# Editing an antibody Fv against a Ruegeria phosphopantetheine-binding protein

The target was a phosphopantetheine-binding protein from Ruegeria.

Target sequence: MEKRPTLETIRKDVLSFLDDVPDDHENLLDYGLNSIEFMTLVARWEAKGIRADFNSLARNPTMGAILSVLGDQLAAAGDLIDG

Starting Fv, numbered sequentially along each chain: VH: EVQLQESGPSLVKPSQTLSLTCSVTGDSIRRKPWSWIRKFPGNKLEYMGYIKKRSPILYHPSLKSRISITRDTSKNQYYLQLNSVTTEDTATYYCASMSLSVWGAGTTVTVSS VL: DIVLTQSPATLSVTPGDSVSLSCRASQSVFMMLHWYQQKSHESPRLLIKYADQLESGIPSRFSGSGSGTDFTLSINSVETEDFGMYFCQQSLLLPYTFGGGTKLEIK

Modelled complex:
Amino acid sequence: MEKRPTLETIRKDVLSFLDDVPDDHENLLDYGLNSIEFMTLVARWEAKGIRADFNSLARNPTMGAILSVLGDQLAAAGDLIDG
Amino acid sequence: EVQLQESGPSLVKPSQTLSLTCSVTGDSIRRKPWSWIRKFPGNKLEYMGYIKKRSPILYHPSLKSRISITRDTSKNQYYLQLNSVTTEDTATYYCASMSLSVWGAGTTVTVSS
Amino acid sequence: DIVLTQSPATLSVTPGDSVSLSCRASQSVFMMLHWYQQKSHESPRLLIKYADQLESGIPSRFSGSGSGTDFTLSINSVETEDFGMYFCQQSLLLPYTFGGGTKLEIK
């Protein structure tokens, strides 16, 4: 059975494109995540049932914002995805 | 709090190599990519390329054969080399963060005999 | 490369006027469009990011709008310190590209 994504999985997905680990408030573009790569991640998360909105996430491209937005959705879907 | 400062010659002769240094304070250059941009006379801006810890390094396609961007993480500096310059390379050169939210003050380089 | 076309090339105004500057992209850049100011002998300064988000420390008389291919920078009640060059920049595709600029000058 395919497991639901976790906040750790989402974090690893983002980090796979980066030179280093940013602090959660730092701009992901400054760490090397370009817009096409970001769109690819959003599409991957949407394919796993997450309602990710690229335009909303791209406007504040930080790890903290991504985890907050997606964490709220994952928590609403069930207790198994407690961050 | 992050600051960038360009340094290098203000005059370079045609056919020579232009070499510039960007000194970065308030952040470590090893953690993320850093950019070079130039502004030509007439206010045209050109993104030249960036350097990052892992390959690939991106260069603007029109500069690919002449450009090299390198870094020295121990000095917290990164460098631009542009080979075989012509008068068309006369510009103000900037270093900047990858998001282009933080820029150096710029250094004007004239290519002239 | 994505071409950004700015208009007008020059805008002559009196302090207190309100103005709008246009940037058009050769293909959709979604919201990945940013605005910069550059005064004489200074480096570019980020004003607006992601089409409509005011950068911290920028006066609220600056605003941005648009998406896709058509973008506008607006300045309500131009002040004397606002004269200079204004550039748009797209961050959808590398290499990043800039518009040709609009010069805001005193009438």
């Amino acid at each position: 059975m395919e497991k639901r994504p976790t906040l750790e999985t989402i974090r690893k997905d983002v980090l796979s494109f980066l030179d280093d680990v940013p602090d959660d408030h730092e701009n992901l573009l400054d760490y090397g995540l370009n817009s096409i790569e970001f769109m690819t991640l959003v599409a991957r998360w949407e394919a796993k049932g997450i309602r990710a909105d690229f335009n909303s996430l791209a406007r504040n491209p930080t790890m903290g914002a991504i985890l907050s937005v997606l964490g709220d959705q994952l928590a609403a879907a069930g207790d198994l995805i407690d961050g | 709090e992050v600051q960038l400062q360009e340094s290098g010659p203000s005059l370079v002769k045609p056919s020579q190599t232009l070499s510039l240094t960007c000194s970065v304070t308030g952040d470590s250059i090893r953690r993320k990519p850093w950019s070079w941009i130039r502004k030509f006379p007439g206010n045209k801006l050109e993104y030249m390329g960036y350097i990052k810890k892992r390959s690939p390094i991106l260069y603007h396609p029109s500069l690919k054969s002449r450009i090299s961007i390198t870094r020295d993480t121990s000095k917290n500096q990164y460098y631009l080399q542009l080979n075989s310059v012509t008068t068309e390379d006369t510009a103000t050169y900037y270093c900047a963060s990858m998001s282009l939210s933080v820029w150096g003050a710029g250094t004007t380089v004239t290519v002239s005999s | 490369d994505i071409v950004l076309t700015q208009s007008p090339a020059t805008l002559s105004v009196t302090p207190g006027d309100s103005v709008s500057l246009s940037c058009r992209a050769s293909q959709s850049v979604f919201m990945m469009l940013h605005w910069y100011q550059q005064k004489s002998h200074e480096s570019p300064r980020l004003l607006i990011k992601y089409a409509d988000q005011l950068e911290s420390g920028i006066p609220s008389r600056f605003s941005g709008s648009g998406s896709g291919t058509d973008f506008t920078l607006s300045i309500n009640s131009v002040e004397t310190e606002d004269f200079g060059m204004y550039f748009c920049q797209q961050s959808l595709l590398l290499p990043y590209t800039f518009g040709g600029g609009t010069k805001l000058e005193i009438k």

All structures and binding effects here were predicted from computer models of the interface, not measured.

## 1. Light-chain p.Gln53Asp

Light-chain Gln53, in CDR-L2, lay against Arg59 on a target helix and hydrogen-bonded to its backbone. Changing it to aspartate left predicted affinity about the same, so the starting design remained the parent sequence.

Asp53 formed a salt bridge with target Arg59 in place of the old contacts, and light-chain Leu92 picked up packing against target Met39. The new charge pair may simply have made up for what glutamine had supplied.

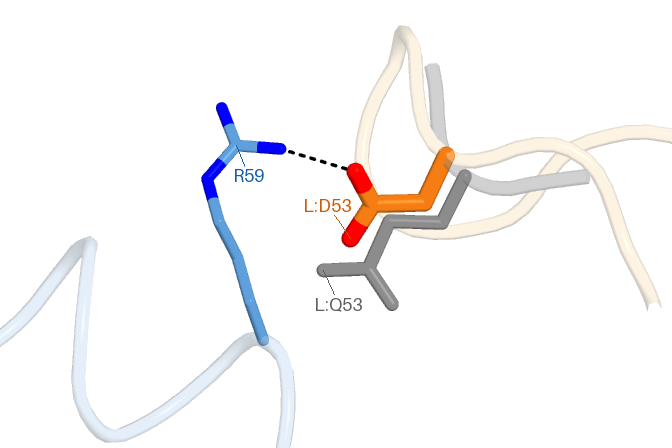
Light-chain p.Gln53Asp beside target Arg59, with the old side chain in gray, the new one in orange and the target in blue. In every panel, a dashed line is a polar contact in that particular model; the text counts only contacts that most of the models share.

## 2. Heavy-chain p.Ser99Pro

Heavy-chain Ser99, in CDR-H3, hydrogen-bonded to target Asp30 through both backbone and side chain. The proline mutant came out level in the prediction and was not kept.

Proline, which has neither a hydroxyl nor a backbone NH, only packed against Asp30. Elsewhere, the heavy chain gained polar contacts with target Ser16, Asn34 and Glu37 while losing some contacts with Leu18, Asp19 and Tyr31. These gains and losses probably offset each other.

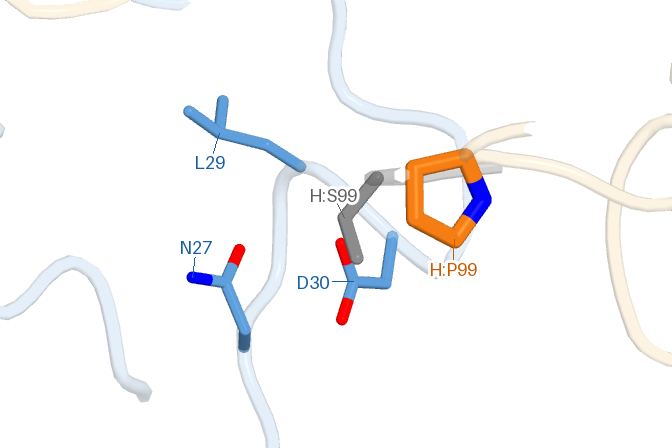
Heavy-chain p.Ser99Pro with target Asn27, Leu29 and Asp30.

## 3. Heavy-chain p.Lys52Arg/p.Arg54Ser

Both positions lay in CDR-H2, facing a target loop. Heavy-chain Lys52 packed against target Asp19, while Arg54 hydrogen-bonded to the backbone of target Leu18 and, through its own backbone, to Asp19. Predicted affinity rose with the pair of edits, and this mutant became the parent sequence.

Arg52 formed a salt bridge with target Asp19, packed against Asp19 and Gly32, and hydrogen-bonded to the backbones of Phe17 and Gly32. Ser54 made no lasting contact. Arginine's broad guanidinium group can pair with an acid while donating to nearby carbonyls, which could explain the gain, although neither edit was tested alone.

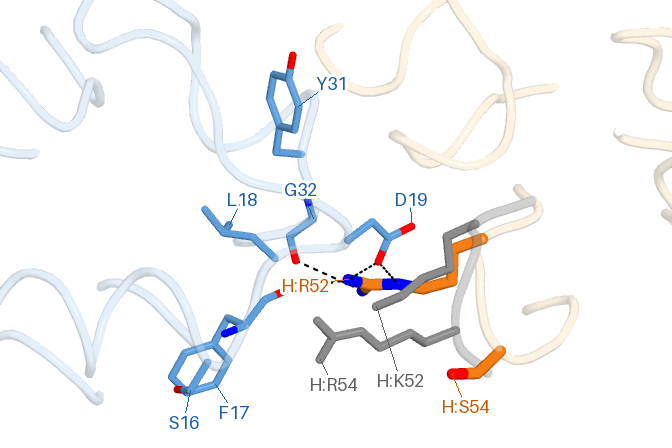
Heavy-chain p.Lys52Arg/p.Arg54Ser with target Phe17, Leu18, Asp19 and Gly32.

## 4. Heavy-chain p.Arg52His / light-chain p.Tyr50Asp

Heavy-chain Arg52 linked target Phe17, Asp19 and Gly32, and light-chain Tyr50, in CDR-L2, rested against target Ala58, Arg59 and Pro61. The mutant came out far behind in the prediction, and the parent sequence stood.

No reliable binding arrangement emerged, so new contacts could not be assigned. Histidine is shorter than arginine and mostly uncharged, and aspartate lacks tyrosine's broad packing face. Either change could have been responsible.

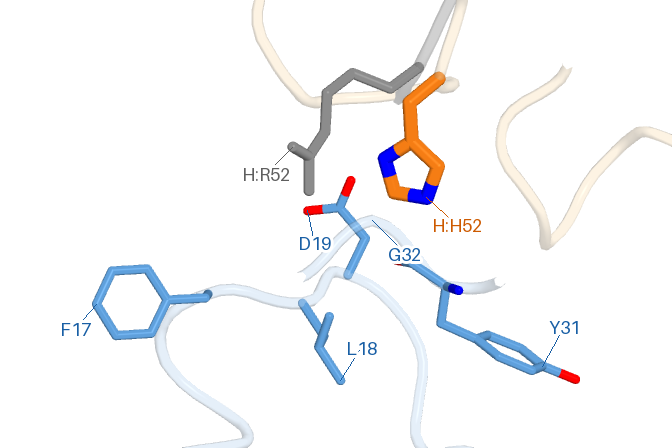
The heavy-chain edit p.Arg52His with target Phe17, Asp19 and Gly32.

## 5. Heavy-chain p.Pro33Tyr/p.Met98Arg

Heavy-chain Pro33, in CDR-H1, sat against target Asp30, Tyr31 and Gly32. Heavy-chain Met98, in CDR-H3, packed against target Leu29 and made a backbone hydrogen bond to Asp30. Together the edits were predicted to weaken binding sharply, and both were dropped.

The model could not place this mutant on the target with confidence. Tyrosine may have been too bulky for the space proline filled, or arginine's charge may have suited the leucine surface poorly.

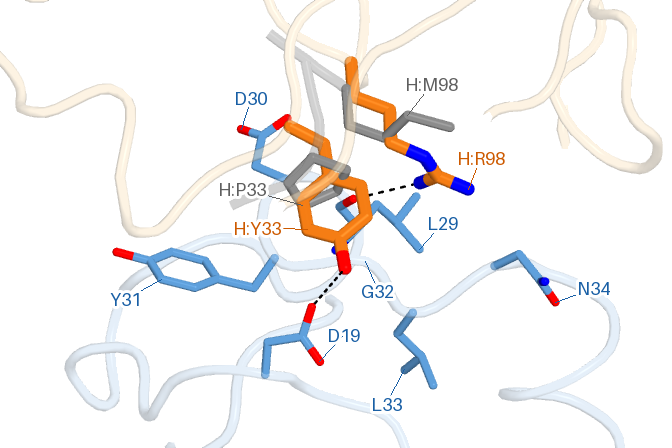
Heavy-chain p.Pro33Tyr/p.Met98Arg with target Leu29, Asp30, Tyr31 and Gly32.

## 6. Heavy-chain p.Arg30Asn/p.Lys53Tyr

Heavy-chain Arg30, in CDR-H1, only grazed target Asp19, whereas Lys53, in CDR-H2, packed against it and hydrogen-bonded to it through the backbone. Predicted affinity was much lower for the mutant, which was set aside.

Asn30 had no stable contact, and Tyr53 merely brushed Asp19. Heavy-chain Arg52 lost its hydrogen bond to target Gly32, light-chain Met31 lost its packing against target Arg59, and heavy-chain Asp27 came close to the like-charged target Glu26. Removing positive charge beside an acidic loop plausibly loosened the fit, but the two edits could not be separated.

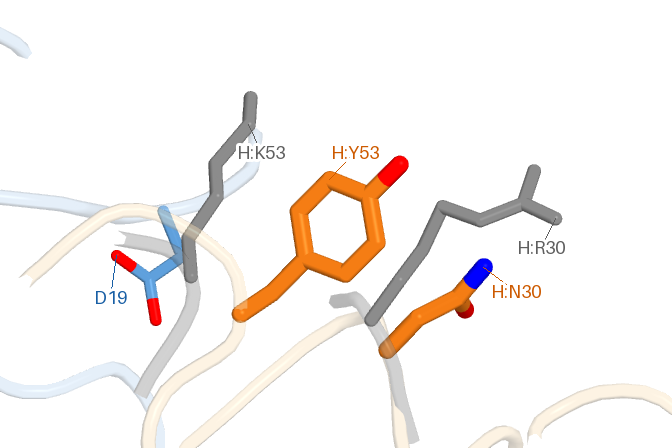
Heavy-chain p.Arg30Asn/p.Lys53Tyr near target Asp19.

## 7. Light-chain p.Leu92Phe

Light-chain Leu92, in CDR-L3, made only glancing contact with Ser35, Ile36 and Met39 on a target helix. With phenylalanine there, predicted affinity barely moved, and the parent sequence was retained.

The larger ring packed against target Ile36 and Met39, a reasonable match for their nonpolar side chains. The contacts did not explain why this brought no benefit.

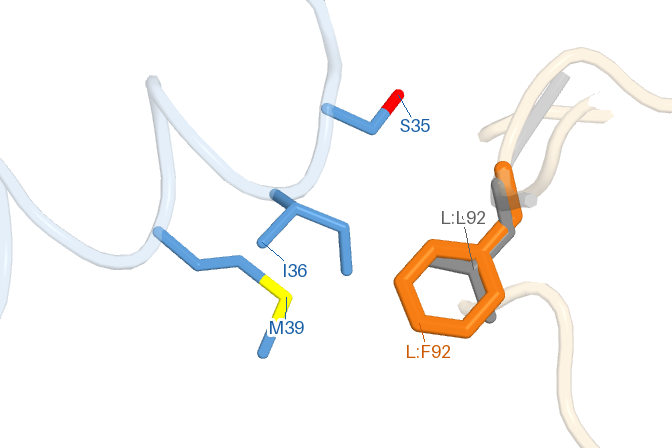
Light-chain p.Leu92Phe with target Ser35, Ile36 and Met39.

## 8. Heavy-chain p.Arg52Met / light-chain p.Tyr96Phe

Heavy-chain Arg52 held its salt bridge to target Asp19 and its hydrogen bonds to Phe17 and Gly32. Light-chain Tyr96, in CDR-L3, just reached target Leu29. Predicted affinity decreased, and this mutant was not carried forward.

Met52 packed against target Leu18, Asp19 and Gly32 but made none of arginine's polar interactions. Phe96 packed against target Leu29, while light-chain Met32 lost contact with target Ala58. The missing salt bridge and hydrogen bonds seemed the likeliest cost, suggesting that filling the space at position 52 was not enough.

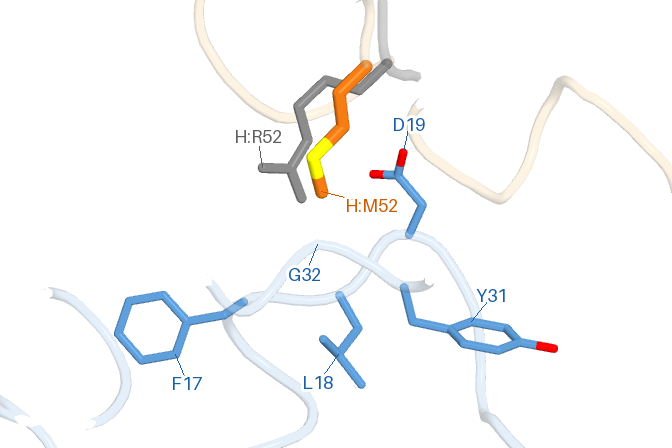
The heavy-chain edit p.Arg52Met with target Phe17, Leu18, Asp19 and Gly32.

## 9. Heavy-chain p.Lys53Gly

Heavy-chain Lys53 lay against target Asp19 and made a backbone hydrogen bond to it. On substitution with glycine, predicted affinity fell steeply, so lysine stayed.

No dependable model of the complex was obtained. Glycine can still make backbone hydrogen bonds, so the loss probably reflected the missing side chain or a more flexible CDR-H2. Together with the earlier tyrosine mutant, this suggested that lysine's packing and positive charge near Asp19 mattered.

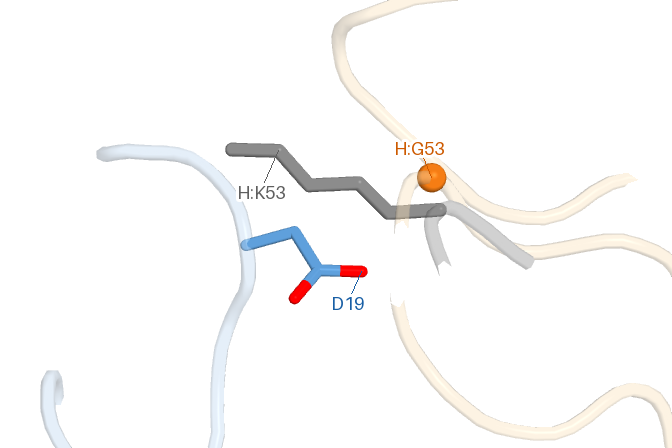
Heavy-chain p.Lys53Gly beside target Asp19.

## 10. Heavy-chain p.Arg52Phe / light-chain p.Met31Asn

Heavy-chain Arg52 engaged target Phe17, Asp19 and Gly32, while light-chain Met31, in CDR-L1, packed against Asn55 and Arg59 on a target helix. The prediction put this mutant far behind the parent sequence, and neither edit was adopted.

Its position on the target was too uncertain to describe. Phenylalanine could supply neither arginine's charge nor its hydrogen bonds, which fitted the histidine and methionine results. Each of those mutants also carried a second edit, however, and the effect of Asn31 remained unknown.

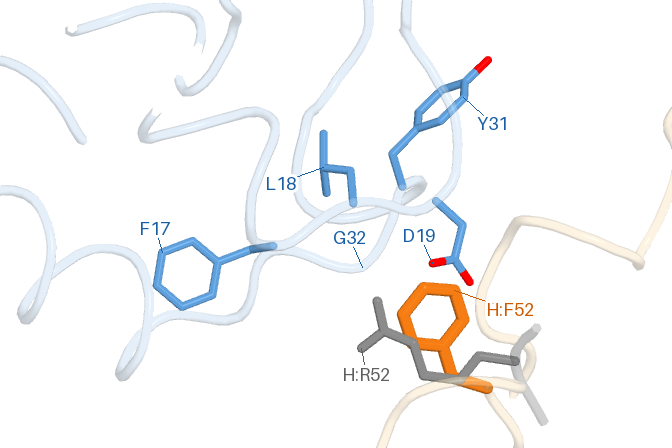
The heavy-chain edit p.Arg52Phe with target Phe17, Asp19 and Gly32.

## 11. Light-chain p.Met31Ser

Light-chain Met31 touched the polar target residues Asn55 and Arg59 through packing alone. Serine at this position was predicted to strengthen binding, and the mutant became the new parent sequence.

Ser31 hydrogen-bonded to target Asn55 through both backbone and side chain, and it hydrogen-bonded to and packed against Arg59. Light-chain Gln53 gave up its packing against that arginine. A small hydroxyl side chain probably suited this polar patch better than methionine's long, nonpolar one.

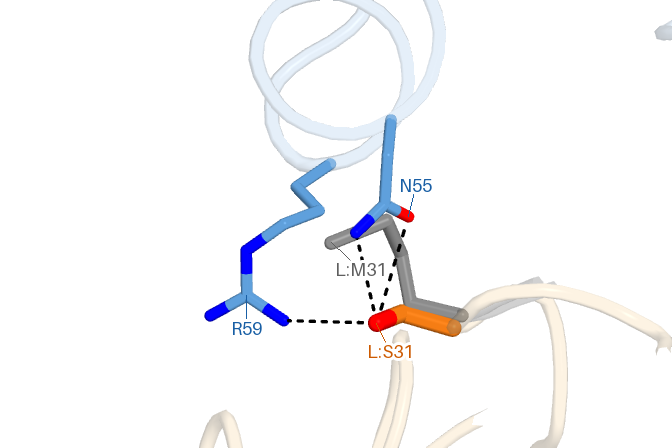
Light-chain p.Met31Ser with target Asn55 and Arg59.

## 12. Light-chain p.Tyr50Gly/p.Gln53Glu

Light-chain Tyr50 hydrogen-bonded to target Asn27 and packed against Arg59 and Pro61, while light-chain Gln53 hydrogen-bonded to the backbone of target Arg59. A large decrease in predicted affinity followed, leaving the parent sequence unchanged.

Gly50 scarcely reached target Arg59, and Glu53 only skimmed Arg59 and Asn60. Light-chain Ser31 also lost its packing against Arg59, although light-chain Met32 and Tyr96 gained packing against target Ser35 and Leu29, respectively. Since an acid at position 53 had been tolerated earlier, loss of the tyrosine was the more likely cause, though this was not isolated.

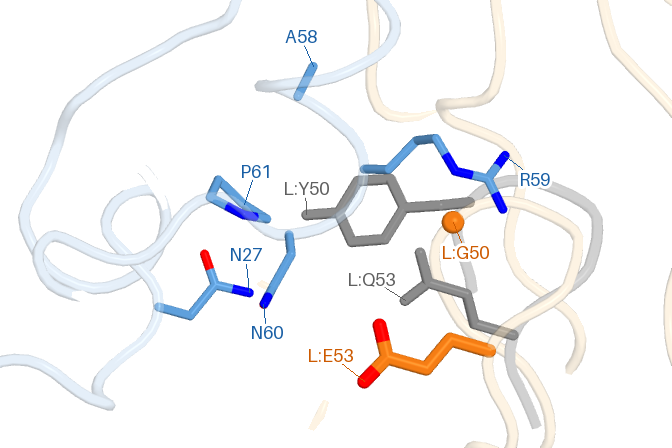
Light-chain p.Tyr50Gly/p.Gln53Glu with target Asn27, Arg59, Asn60 and Pro61.

## 13. Heavy-chain p.Arg31Tyr

Heavy-chain Arg31, in CDR-H1, formed a salt bridge with target Asp20, packed against Asp20 and Tyr31, and hydrogen-bonded to Tyr31 and the Val21 backbone. Predicted affinity was far lower with tyrosine, and arginine was kept.

The new ring packed against target Asp19 and Asp20 without any of those polar bonds. Heavy-chain Lys32 and Arg52 lost packing against target Asp30 and Asp19, respectively, while light-chain Tyr50 gained contact with target Ala58. The acidic loop apparently needed a positively charged hydrogen-bond donor more than an aromatic surface.

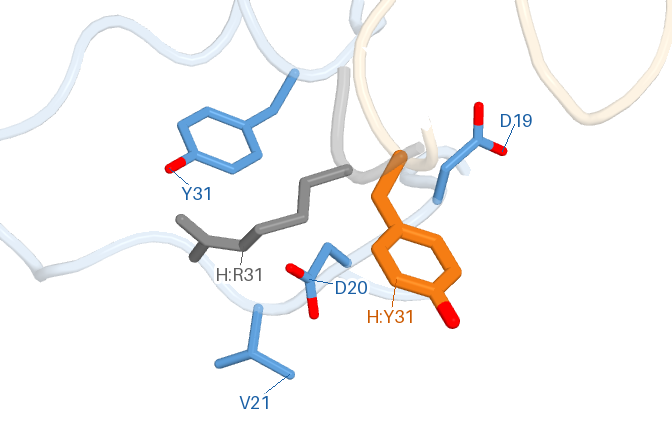
Heavy-chain p.Arg31Tyr with target Asp19, Asp20, Val21 and Tyr31.

## 14. Light-chain p.Leu92Phe/p.Tyr96Phe

In CDR-L3, light-chain Leu92 lightly touched target Ser35, Ile36, Met39 and Phe54, and Tyr96 made marginal contact with target Leu29 and Asn34. Predicted affinity increased, and the mutant took over as the parent sequence.

Phe92 packed against target Ser35 and Met39 and made a backbone hydrogen bond to Ser35, while light-chain Ser91 lost its own. Phe96 packed against target Leu29, and light-chain Met32 gained packing against target Ser35. Closer nonpolar contact probably helped. Phe92 alone had been neutral in an earlier parent sequence, and Phe96 had only been tried alongside heavy-chain Met52, so the gain could not be assigned to either edit.

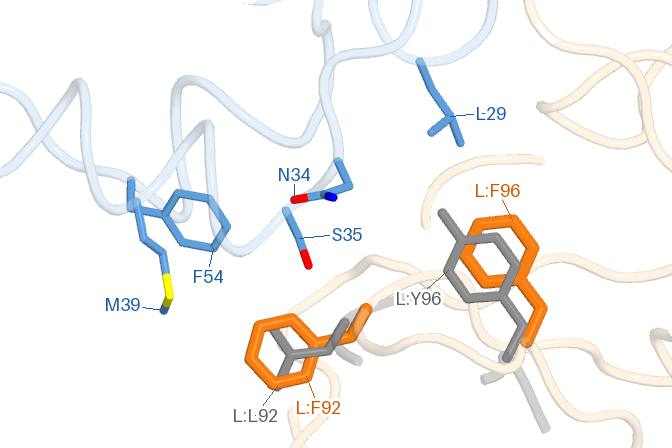
Light-chain p.Leu92Phe/p.Tyr96Phe with target Leu29, Ser35, Met39 and Phe54.

## 15. Light-chain p.Phe30Trp

Light-chain Phe30, in CDR-L1, packed against target Met39, Phe54 and Asn55. Tryptophan made no appreciable difference to predicted affinity and was not adopted.

Trp30 touched the same residues, suggesting that the site had room for a larger ring but offered it little more.

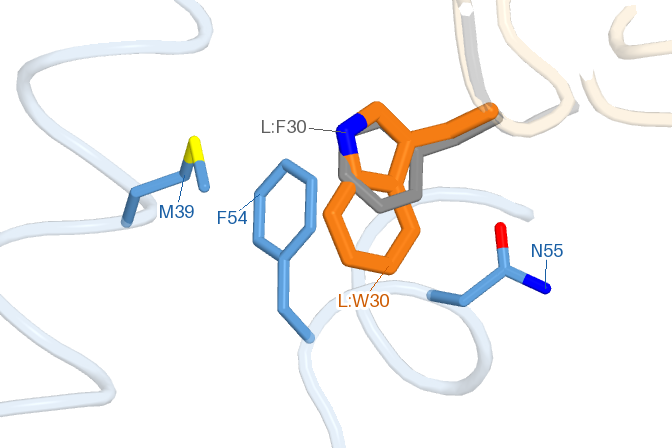
Light-chain p.Phe30Trp with target Met39, Phe54 and Asn55.

## The final design and what the target favored

Mutant 14 was the best design overall, combining heavy-chain p.Lys52Arg/p.Arg54Ser with light-chain p.Met31Ser/p.Leu92Phe/p.Tyr96Phe. Its predicted affinity was far higher than that of the starting design, and its interface was modelled with confidence.

Final sequence: VH: EVQLQESGPSLVKPSQTLSLTCSVTGDSIRRKPWSWIRKFPGNKLEYMGYIRKSSPILYHPSLKSRISITRDTSKNQYYLQLNSVTTEDTATYYCASMSLSVWGAGTTVTVSS VL: DIVLTQSPATLSVTPGDSVSLSCRASQSVFSMLHWYQQKSHESPRLLIKYADQLESGIPSRFSGSGSGTDFTLSINSVETEDFGMYFCQQSFLLPFTFGGGTKLEIK

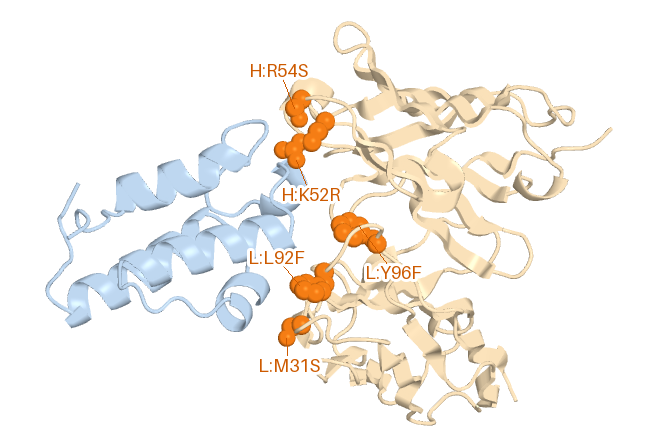
The whole final complex, with the target in pale blue, the binder in pale orange and side chains that differ from the start as orange spheres.

The predictions favored basic side chains facing the target's acidic loop: heavy-chain Arg31 at target Asp20, and heavy-chain Arg52 and Lys53 at target Asp19, with both arginines also bonding to the target backbone. Beside them, compact heavy-chain Pro33 fitted against target Asp30 to Gly32, and heavy-chain Met98 covered target Leu29.

Around target Asn55 and Arg59, the models favored a small hydrogen-bonding residue at light-chain position 31, alongside the ring of light-chain Tyr50 against target Arg59 and Pro61. Target Leu29, Met39 and Phe54 suited nonpolar rings at light-chain positions 96, 92 and 30, respectively.

The predictions argued most clearly against removing the positive side chains at heavy-chain positions 31 and 53. On evidence from paired edits, they also discouraged replacing heavy-chain Arg52, changing heavy-chain Pro33 and Met98 to tyrosine and arginine together, or shrinking light-chain Tyr50. Aspartate at light-chain 53, proline at heavy-chain 99 and tryptophan at light-chain 30 were tolerated but brought no predicted gain.